Target, a bacterial group 1 truncated hemoglobin: MTQTVPDTRRLAPEADPATAPDHGGTATLYERLGGAYGICGAVDVLVDRLFANVKVNANEKVHEHHGNPANAAGYKFLVSAWSIEAAGGPKCYIGHDMQVAHEHLSIDEDGFNAVYFEIEATLHYLGVPEPETAEFMAIIESYRSMVVQA

Starting design, a 66-residue minibinder: PEELDEMLERFGGSEEWQRLWRIYFRYIERKEQGDDGNAAEIAEDWAEIKRLARELMGDDVEVDDQ

Predicted complex (target, then binder):
């Protein structure tokens, strides 16, 4: 039996991950990214890089949030929680949904792309394998239409 | 465990932020281990996470590109 729509996802309901925790049998992207510790470590690096990225900060409304160092801890926590859940980990995100969280920022295509490329660059810097990087970046891309306003 | 201590050292932040992170990771680990007698502890951790996160972040913290 094979799936008739062979995209990046496959049916693998009986794949046998010996002794693996029960997440539906196949290792989730969350697990493949190193679970909570792996994702939070990556987000720690990412947020620092985003706060320093001149193209990301070219948006004045974004720069206002990044200009306050006290906001970094909150961003790291919220981004980590979001990323864990987005990758298929436990439900743990308590921030606003992506549309509400970004509706006041007037983010244009260049602003989204700056963040997109910084995320991808951070994953490469950290040695995340290409398949996992591609899967996570596809999730990020799926939010473009909710985030871009300009 | 020791990975958590290393991460929190790098994260910095106030004692309240480090407390939130410790409970958060404990919550995640307990959920991953399954519910073999951990259900009450998981519920307590989640309630405390929500309380601390609201105290620390309120509605003023926005996350725009995750």

The site combined a helical face of the target, including Tyr37, Cys40, Asp44 and Phe77, with a loop running from Pro90 to His96. The binder's first helix lay against target Tyr37, Cys40 and Asp44. Its second helix spread aromatic side chains across the helical face and reached the loop, while its third touched the target around Phe77 and Ile94.

Every structure and binding effect described here was a computational prediction rather than a measurement. Each variant was made from, and compared with, the best design up to that point, called the parent sequence.

## Variant 1

The mutations p.Met7Leu and p.Asp64Arg left predicted binding about the same and were not kept. In the first helix, leucine covered target Tyr37 and Cys40 as methionine had, suggesting that either aliphatic side chain suited this patch. Binder position 64, in the tail, had no stable contact before or after.

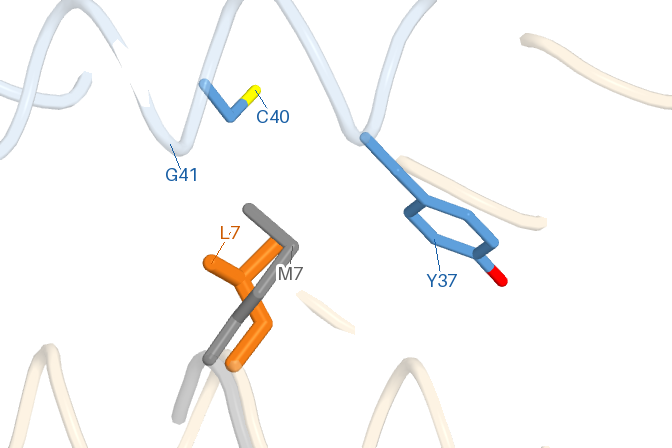
Close-up of p.Met7Leu, with the old side chain in gray, the new one in orange, and target Tyr37, Cys40 and Gly41 in blue. The close-ups each come from a single predicted structure, whose polar contacts are dashed; only those that persist from model to model count as bonds in the text.

## Variant 2

Together, p.Arg10Tyr, p.Ile28Met and p.Val61Leu were expected to hurt binding and were dropped. Binder Arg10 had formed a salt bridge with target Asp44, Ile28 had rested against target Ala36, Pro90 and Cys92, and Val61 had grazed target Leu78. Tyrosine lacks the charge for that bridge, but the variant could not be placed reliably, so the cause remained uncertain.

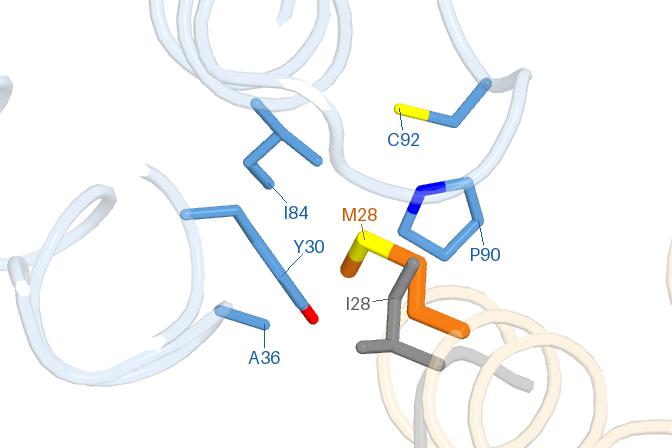
The p.Ile28Met mutation beside target Ala36, Pro90 and Cys92.

## Variant 3

With p.Arg10Tyr, p.Leu20Lys and p.Glu32Pro, the design scored far below the parent sequence, which was retained. No dependable bound structure emerged. Besides removing the charge facing target Asp44, the mutations put lysine where leucine had met target Phe77 and took away a hydrogen-bond partner of target Tyr30. Proline may also have disturbed the second helix.

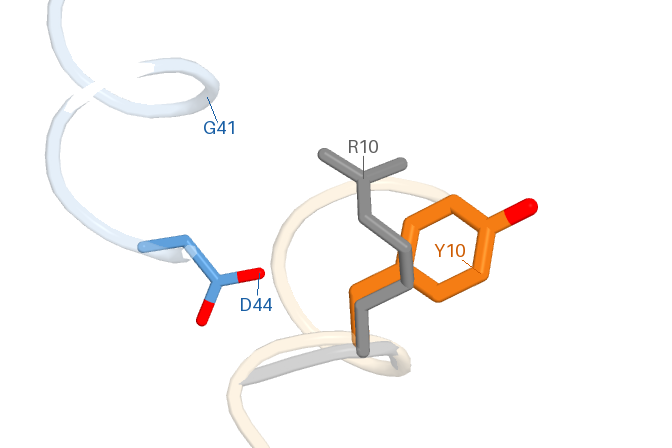
The p.Arg10Tyr mutation with target Gly41 and Asp44.

## Variant 4

The combination of p.Leu4Trp, p.Trp17Leu and p.Glu62Leu was computed to be unfavorable and was set aside. Binder Leu4 had touched target Tyr37, Trp17 had spanned target Ala73, Gly74 and Phe77, and Glu62 had met target His96. Leucine at 17 would probably cover less surface than an indole ring, but the new complex was too uncertain to confirm this.

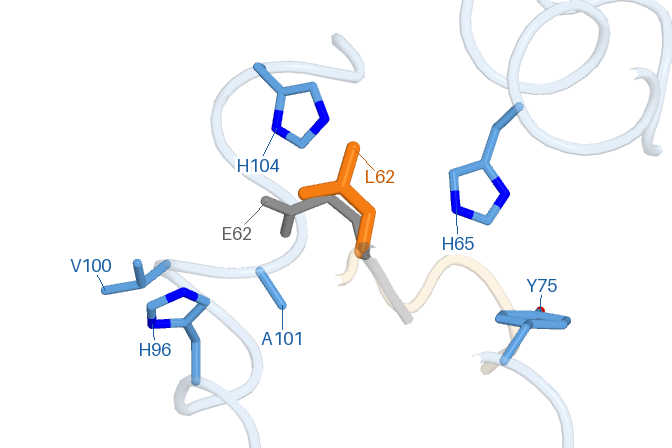
A view of p.Glu62Leu with target residues including Tyr75, His96 and Val100.

## Variant 5

The pair p.Phe11Leu and p.Tyr24Phe was predicted to boost binding greatly, and both entered the parent sequence. Binder Leu11 stayed on target Asp44 but no longer reached Cys40. Nearby, binder Met7 gained contact with target Gly41, binder Arg10 hydrogen-bonded to that glycine's backbone, and binder Glu3 reached target Tyr37.

Binder Phe24 kept the same target neighbors as tyrosine: Phe77, Ala81, Ile84 and Cys92. Removing a hydroxyl may have suited this nonpolar pocket, and a smaller residue at 11 may have let the first helix settle closer. Their contributions could not be separated.

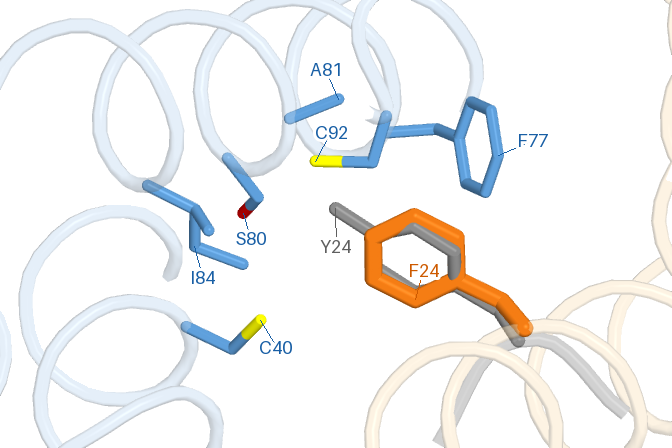
The p.Tyr24Phe mutation among target Phe77, Ala81, Ile84 and Cys92.

## Variant 6

By the model, p.Glu3Tyr, p.Met7Phe and p.Val61Pro made the design less likely to bind, and none was kept. Binder Tyr3 only brushed target Tyr37, while Phe7 retained target Tyr37 and Cys40 but lost Gly41. The hydrogen bond from binder Arg10 to that glycine also disappeared, perhaps because the rings held the helix away. Binder Pro61 traded contact with target Ile94 for a backbone hydrogen bond to His96.

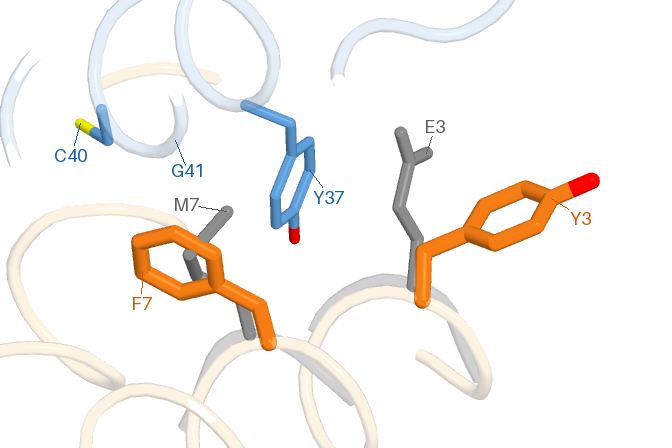
The mutations p.Met7Phe and p.Glu3Tyr near target Tyr37, Cys40 and Gly41.

## Variant 7

Carrying p.Glu3Gln and p.Leu4Met, this variant scored about level with the parent sequence and did not replace it. Both new side chains lay against target Tyr37, like their predecessors. That contact apparently required neither a charge at binder position 3 nor a branched chain at 4.

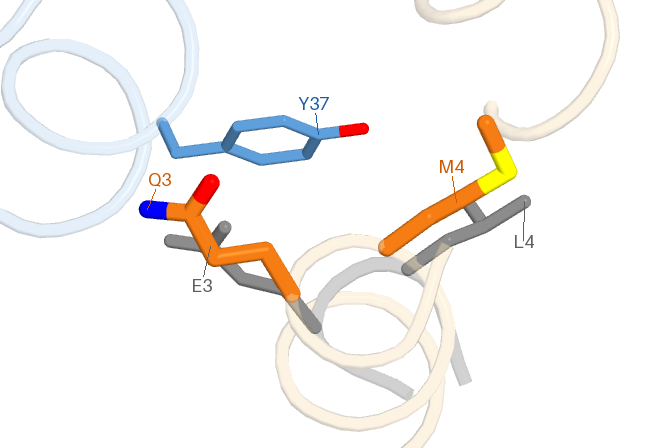
The mutations p.Glu3Gln and p.Leu4Met beside target Tyr37.

## Variant 8

Introducing p.Leu11Met and p.Trp46Tyr was predicted to diminish binding, so both were discarded. Binder Met11 only skimmed target Asp44 and Lys76, and binder Met7 and Arg10 lost their hold on target Gly41. In the third helix, the smaller Tyr46 kept target Ile94 but lost Cys92. Looser packing in either region could have been responsible.

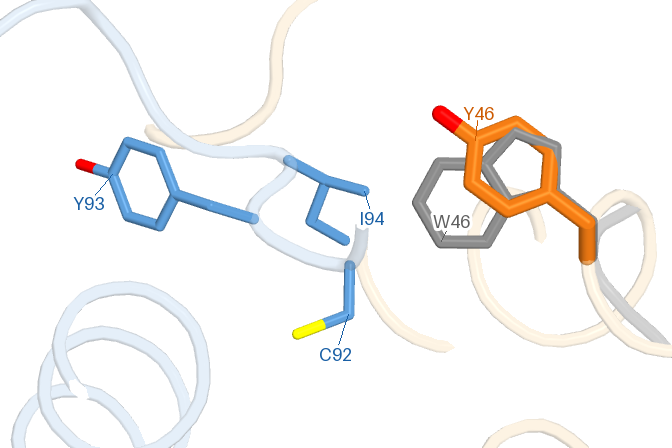
The p.Trp46Tyr mutation with target Cys92, Tyr93 and Ile94.

## Variant 9

The mutations p.Phe25Trp and p.Lys31Arg were computed to be unfavorable and went no further. Binder Trp25 kept target Tyr37 and Cys40 but lost Ala36, and the first helix again lost target Gly41, possibly because the larger ring crowded it. Binder Arg31 stayed on target Pro90 and added a hydrogen bond to the Lys91 backbone, evidently without offsetting the losses.

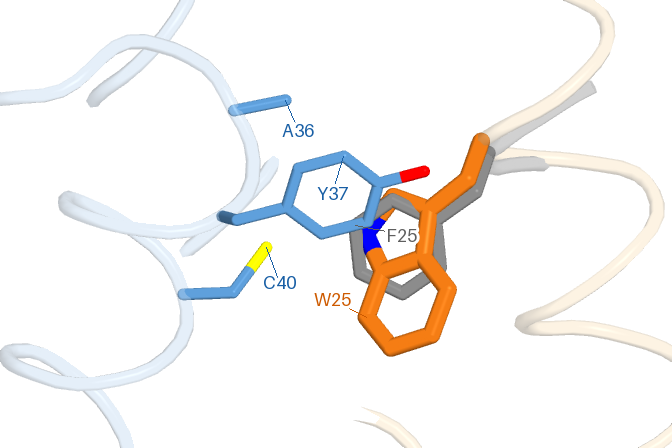
A view of p.Phe25Trp with target Ala36, Tyr37 and Cys40.

## Variant 10

Combining p.Trp21Met, p.Phe24Tyr and p.Val61Asn was expected to hurt binding badly, and the parent sequence stood. Binder Trp21 had bridged target Cys40, Lys76, Phe77 and Ser80, whereas methionine reached only Phe77. Binder Tyr24 hydrogen-bonded to the backbone of target Ala81 but lost Ile84, and binder Asn61 exchanged target Ile94 for a backbone hydrogen bond to His96. The new polar contacts seemed a poor trade for nonpolar packing.

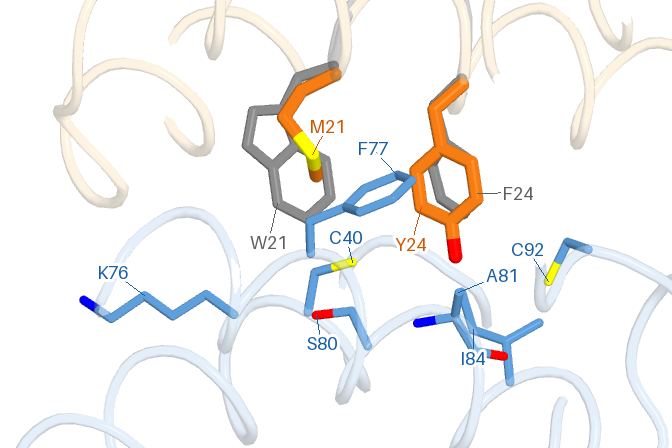
The mutations p.Phe24Tyr and p.Trp21Met among target Cys40, Phe77, Ala81 and Ile84.

## Variant 11

A design with p.Leu4Tyr, p.Phe24Tyr and p.Ile28His scored far below the parent sequence and was rejected. Binder positions 4 and 24 kept their partners, and His28 added target Ala36 and Ile84 to Pro90 and Cys92. Placing a hydroxyl and an imidazole against this largely nonpolar surface may have carried a desolvation cost. Binder Arg10 also lost its hydrogen bond to target Gly41.

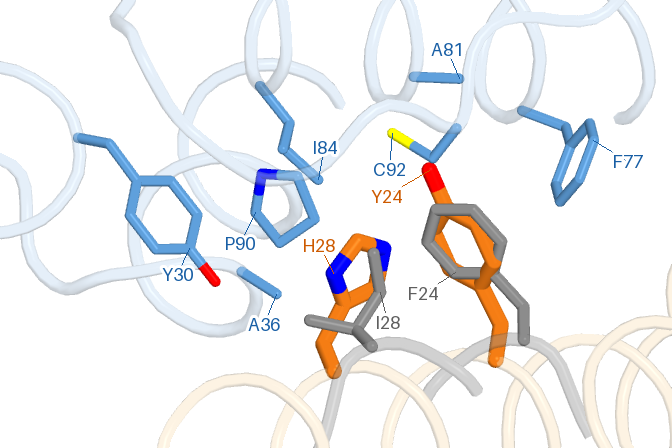
The mutations p.Phe24Tyr and p.Ile28His with target Phe77, Ile84, Pro90 and Cys92.

## Variant 12

The pair p.Glu32Asp and p.Ala43Lys was computed to be roughly neutral and was not adopted. Although shorter, binder Asp32 preserved both the packing and the hydrogen bond with target Tyr30, so either carboxylate appeared able to reach it. Position 43, in the binder's third helix, made no lasting contact with either side chain in place.

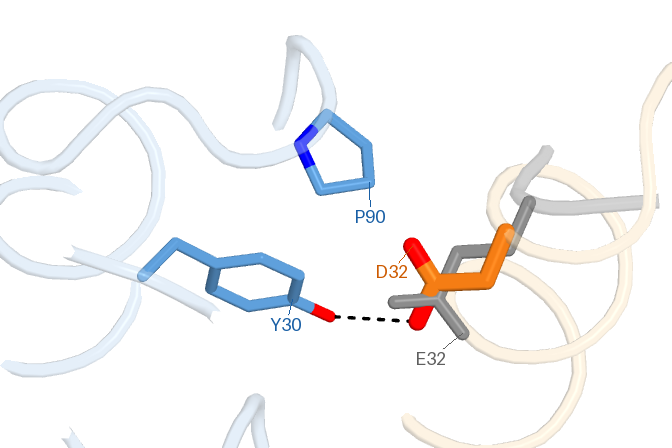
The p.Glu32Asp mutation beside target Tyr30 and Pro90.

## Variant 13

With p.Pro1Asn, p.Arg10Gln and p.Glu62Val, the design was more likely to bind, by the model, and became the parent sequence. Binder Gln10 replaced the salt bridge to target Asp44 with a hydrogen bond and kept the one to the Gly41 backbone, suggesting that a neutral donor sufficed.

Binder Val62 gave up a hydrogen bond to target His96 but still lay against it and kept the backbone pairing with target Ile94. Binder Asn1 grazed target Tyr37, and binder Glu3 gained packing against the target's own Arg10. No single mutation could be credited.

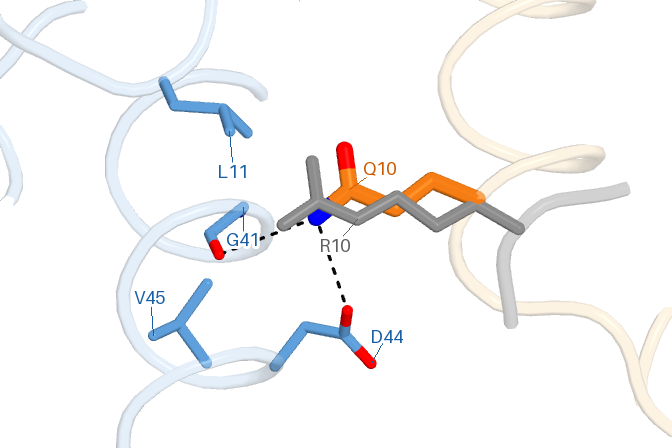
The p.Arg10Gln mutation with target Gly41, Asp44 and Val45.

## Variant 14

Making p.Glu3Gln and p.Asp60Glu had little predicted effect, and neither was carried forward. Binder Gln3 stayed on target Tyr37 but lost the packing and salt bridge with target Arg10, which suggested that this charge pair contributed little. Binder position 60 still only brushed the target around Leu78 and His96.

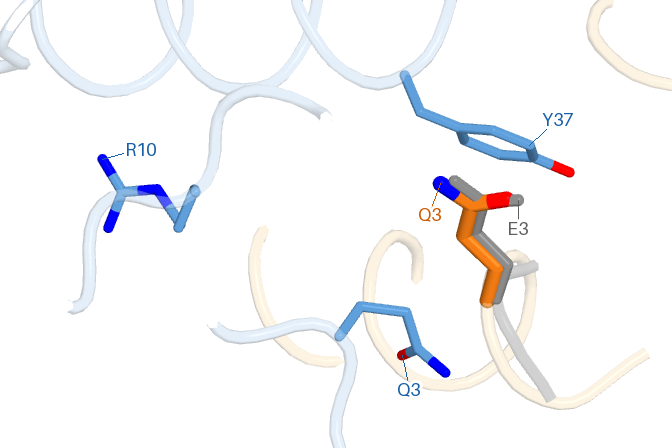
The binder mutation p.Glu3Gln with the target's Gln3, Arg10 and Tyr37.

## Variant 15

The set p.Phe24Tyr, p.Phe25Tyr and p.Ala53Val was predicted to diminish binding sharply and was dropped. Binder Phe24 had occupied the pocket by target Ala81 and Ile84, Phe25 had covered target Ala36, Tyr37 and Cys40, and Ala53 had just reached target Ile94. The added hydroxyls may have been hard to bury, though no reliable complex was available to check.

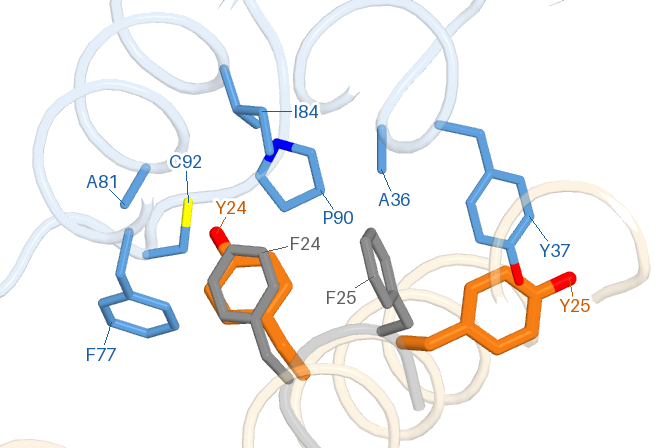
The mutations p.Phe24Tyr and p.Phe25Tyr, with the variant laid onto the earlier design's pose, near target Ala36, Tyr37, Phe77 and Ile84.

## Variant 16

After p.Glu3Arg and p.Leu4Phe, the design scored below the parent sequence and was set aside. Binder Arg3 lost target Arg10 and Tyr37, plausibly through repulsion between the two arginines. Binder Phe4 still met target Tyr37, but Gln10 lost its hydrogen bond to target Gly41, so added bulk may also have shifted the helix.

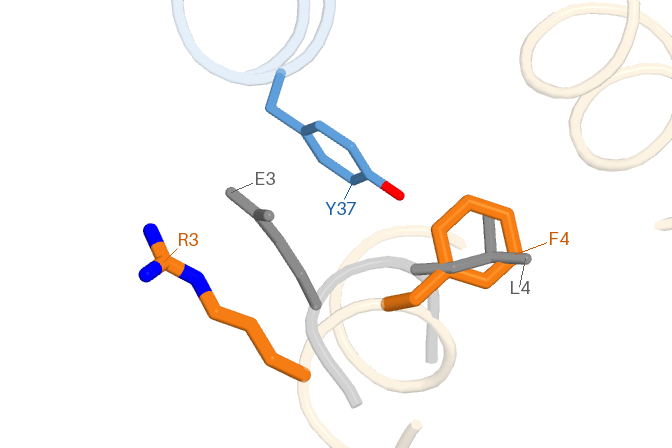
The mutations p.Glu3Arg and p.Leu4Phe beside target Tyr37, with the old binder laid onto the new pose.

## Variant 17

Together, p.Leu11Ile and p.Tyr27Asp were expected to hurt binding and were not kept. Binder Ile11, branched closer to the backbone than leucine, made only glancing contact with target Asp44. Binder Tyr27 had touched target Cys92 and hydrogen-bonded to the Lys91 backbone. Aspartate, short and normally unable to donate such a bond, did neither, although binder Lys31 picked up a bond to that backbone.

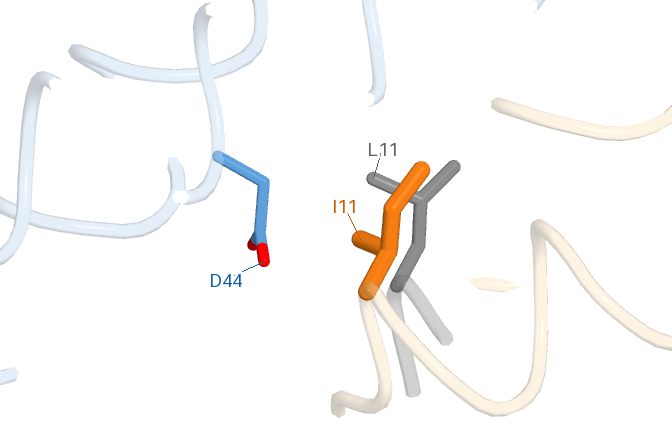
The p.Leu11Ile mutation next to target Asp44.

## Variant 18

The mutations p.Asn1Phe, p.Leu20Tyr and p.Met57Asp were computed to be strongly unfavorable, leaving the parent sequence in place. Binder Phe1 found no stable partner, and Tyr20 remained on target Phe77. Binder Met57 had covered target Gly74, Phe77 and Leu78, whereas aspartate lost Phe77 and scarcely reached the others. A short, charged residue facing this hydrophobic patch was a likely contributor, though it was not tested alone.

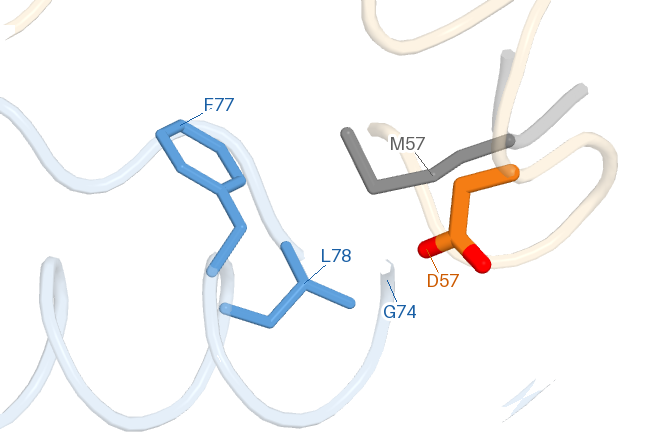
A view of p.Met57Asp with target Gly74, Phe77 and Leu78.

## Variant 19

By the model, p.Glu3Val, p.Leu20His and p.Phe25Ile made binding less likely, and all were discarded. Binder Val3 kept target Tyr37 but lost target Arg10, while binder His20 set a more polar ring against target Phe77. Binder Ile25 reached target Tyr37 but no longer Ala36 or Cys40. A new hydrogen bond from binder Glu29 to target Tyr37 apparently did not make up for the reduced coverage.

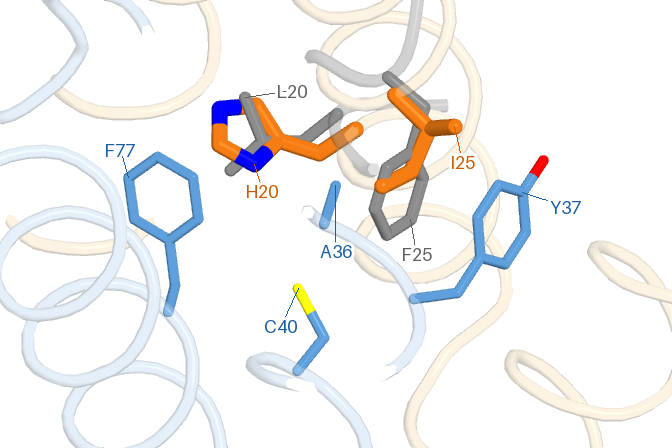
The mutations p.Phe25Ile and p.Leu20His with target Ala36, Tyr37, Cys40 and Phe77.

## The final design

The overall best came from variant 13: NEELDEMLEQLGGSEEWQRLWRIFFRYIERKEQGDDGNAAEIAEDWAEIKRLARELMGDDVVVDDQ

It carried p.Pro1Asn, p.Arg10Gln, p.Phe11Leu, p.Tyr24Phe and p.Glu62Val. It scored far above the starting design, and its interface was predicted with confidence.

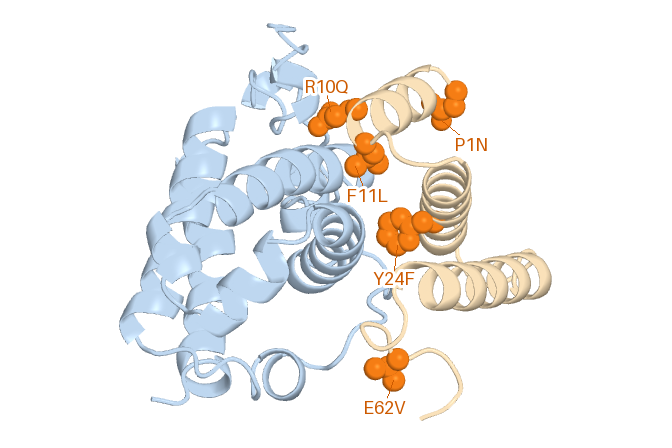
The whole final complex, with the target in pale blue, the binder in pale orange, and side chains that differ from the start as orange spheres.

## What this target wants from a binder

The predictions favored a hydrophobic center built from binder Trp17, Leu20, Trp21, Phe24, Phe25 and Ile28, covering the target around Tyr37, Cys40, Phe77, Ile84 and Cys92. Binder Trp46 and Met57 extended that surface to target Ile94 and Leu78. Every return to tyrosine at binder position 24 scored far lower, although always alongside other mutations.

In the binder's first helix, they favored aliphatic residues at 4 and 7, leucine at 11, and a donor such as glutamine at 10 that reached both target Asp44 and the Gly41 backbone. Loss of that backbone hydrogen bond recurred among unfavorable variants. At the rim, the favored design paired binder Tyr27 with the backbone of target Lys91, an acidic residue at 32 with target Tyr30, and the tail, including Val61 and Val62, with target Ile94 and His96.

Because mutations came in groups, the features to avoid remained inferences. On the binder, the predictions leaned against aromatic bulk at 3, 4, 7 and 10, smaller side chains at 17, 21, 27 and 46, a change of size at 25, and polar or charged groups at 20, 24, 28 and 57. Extra hydrogen bonds did not appear to rescue variants that gave up central packing.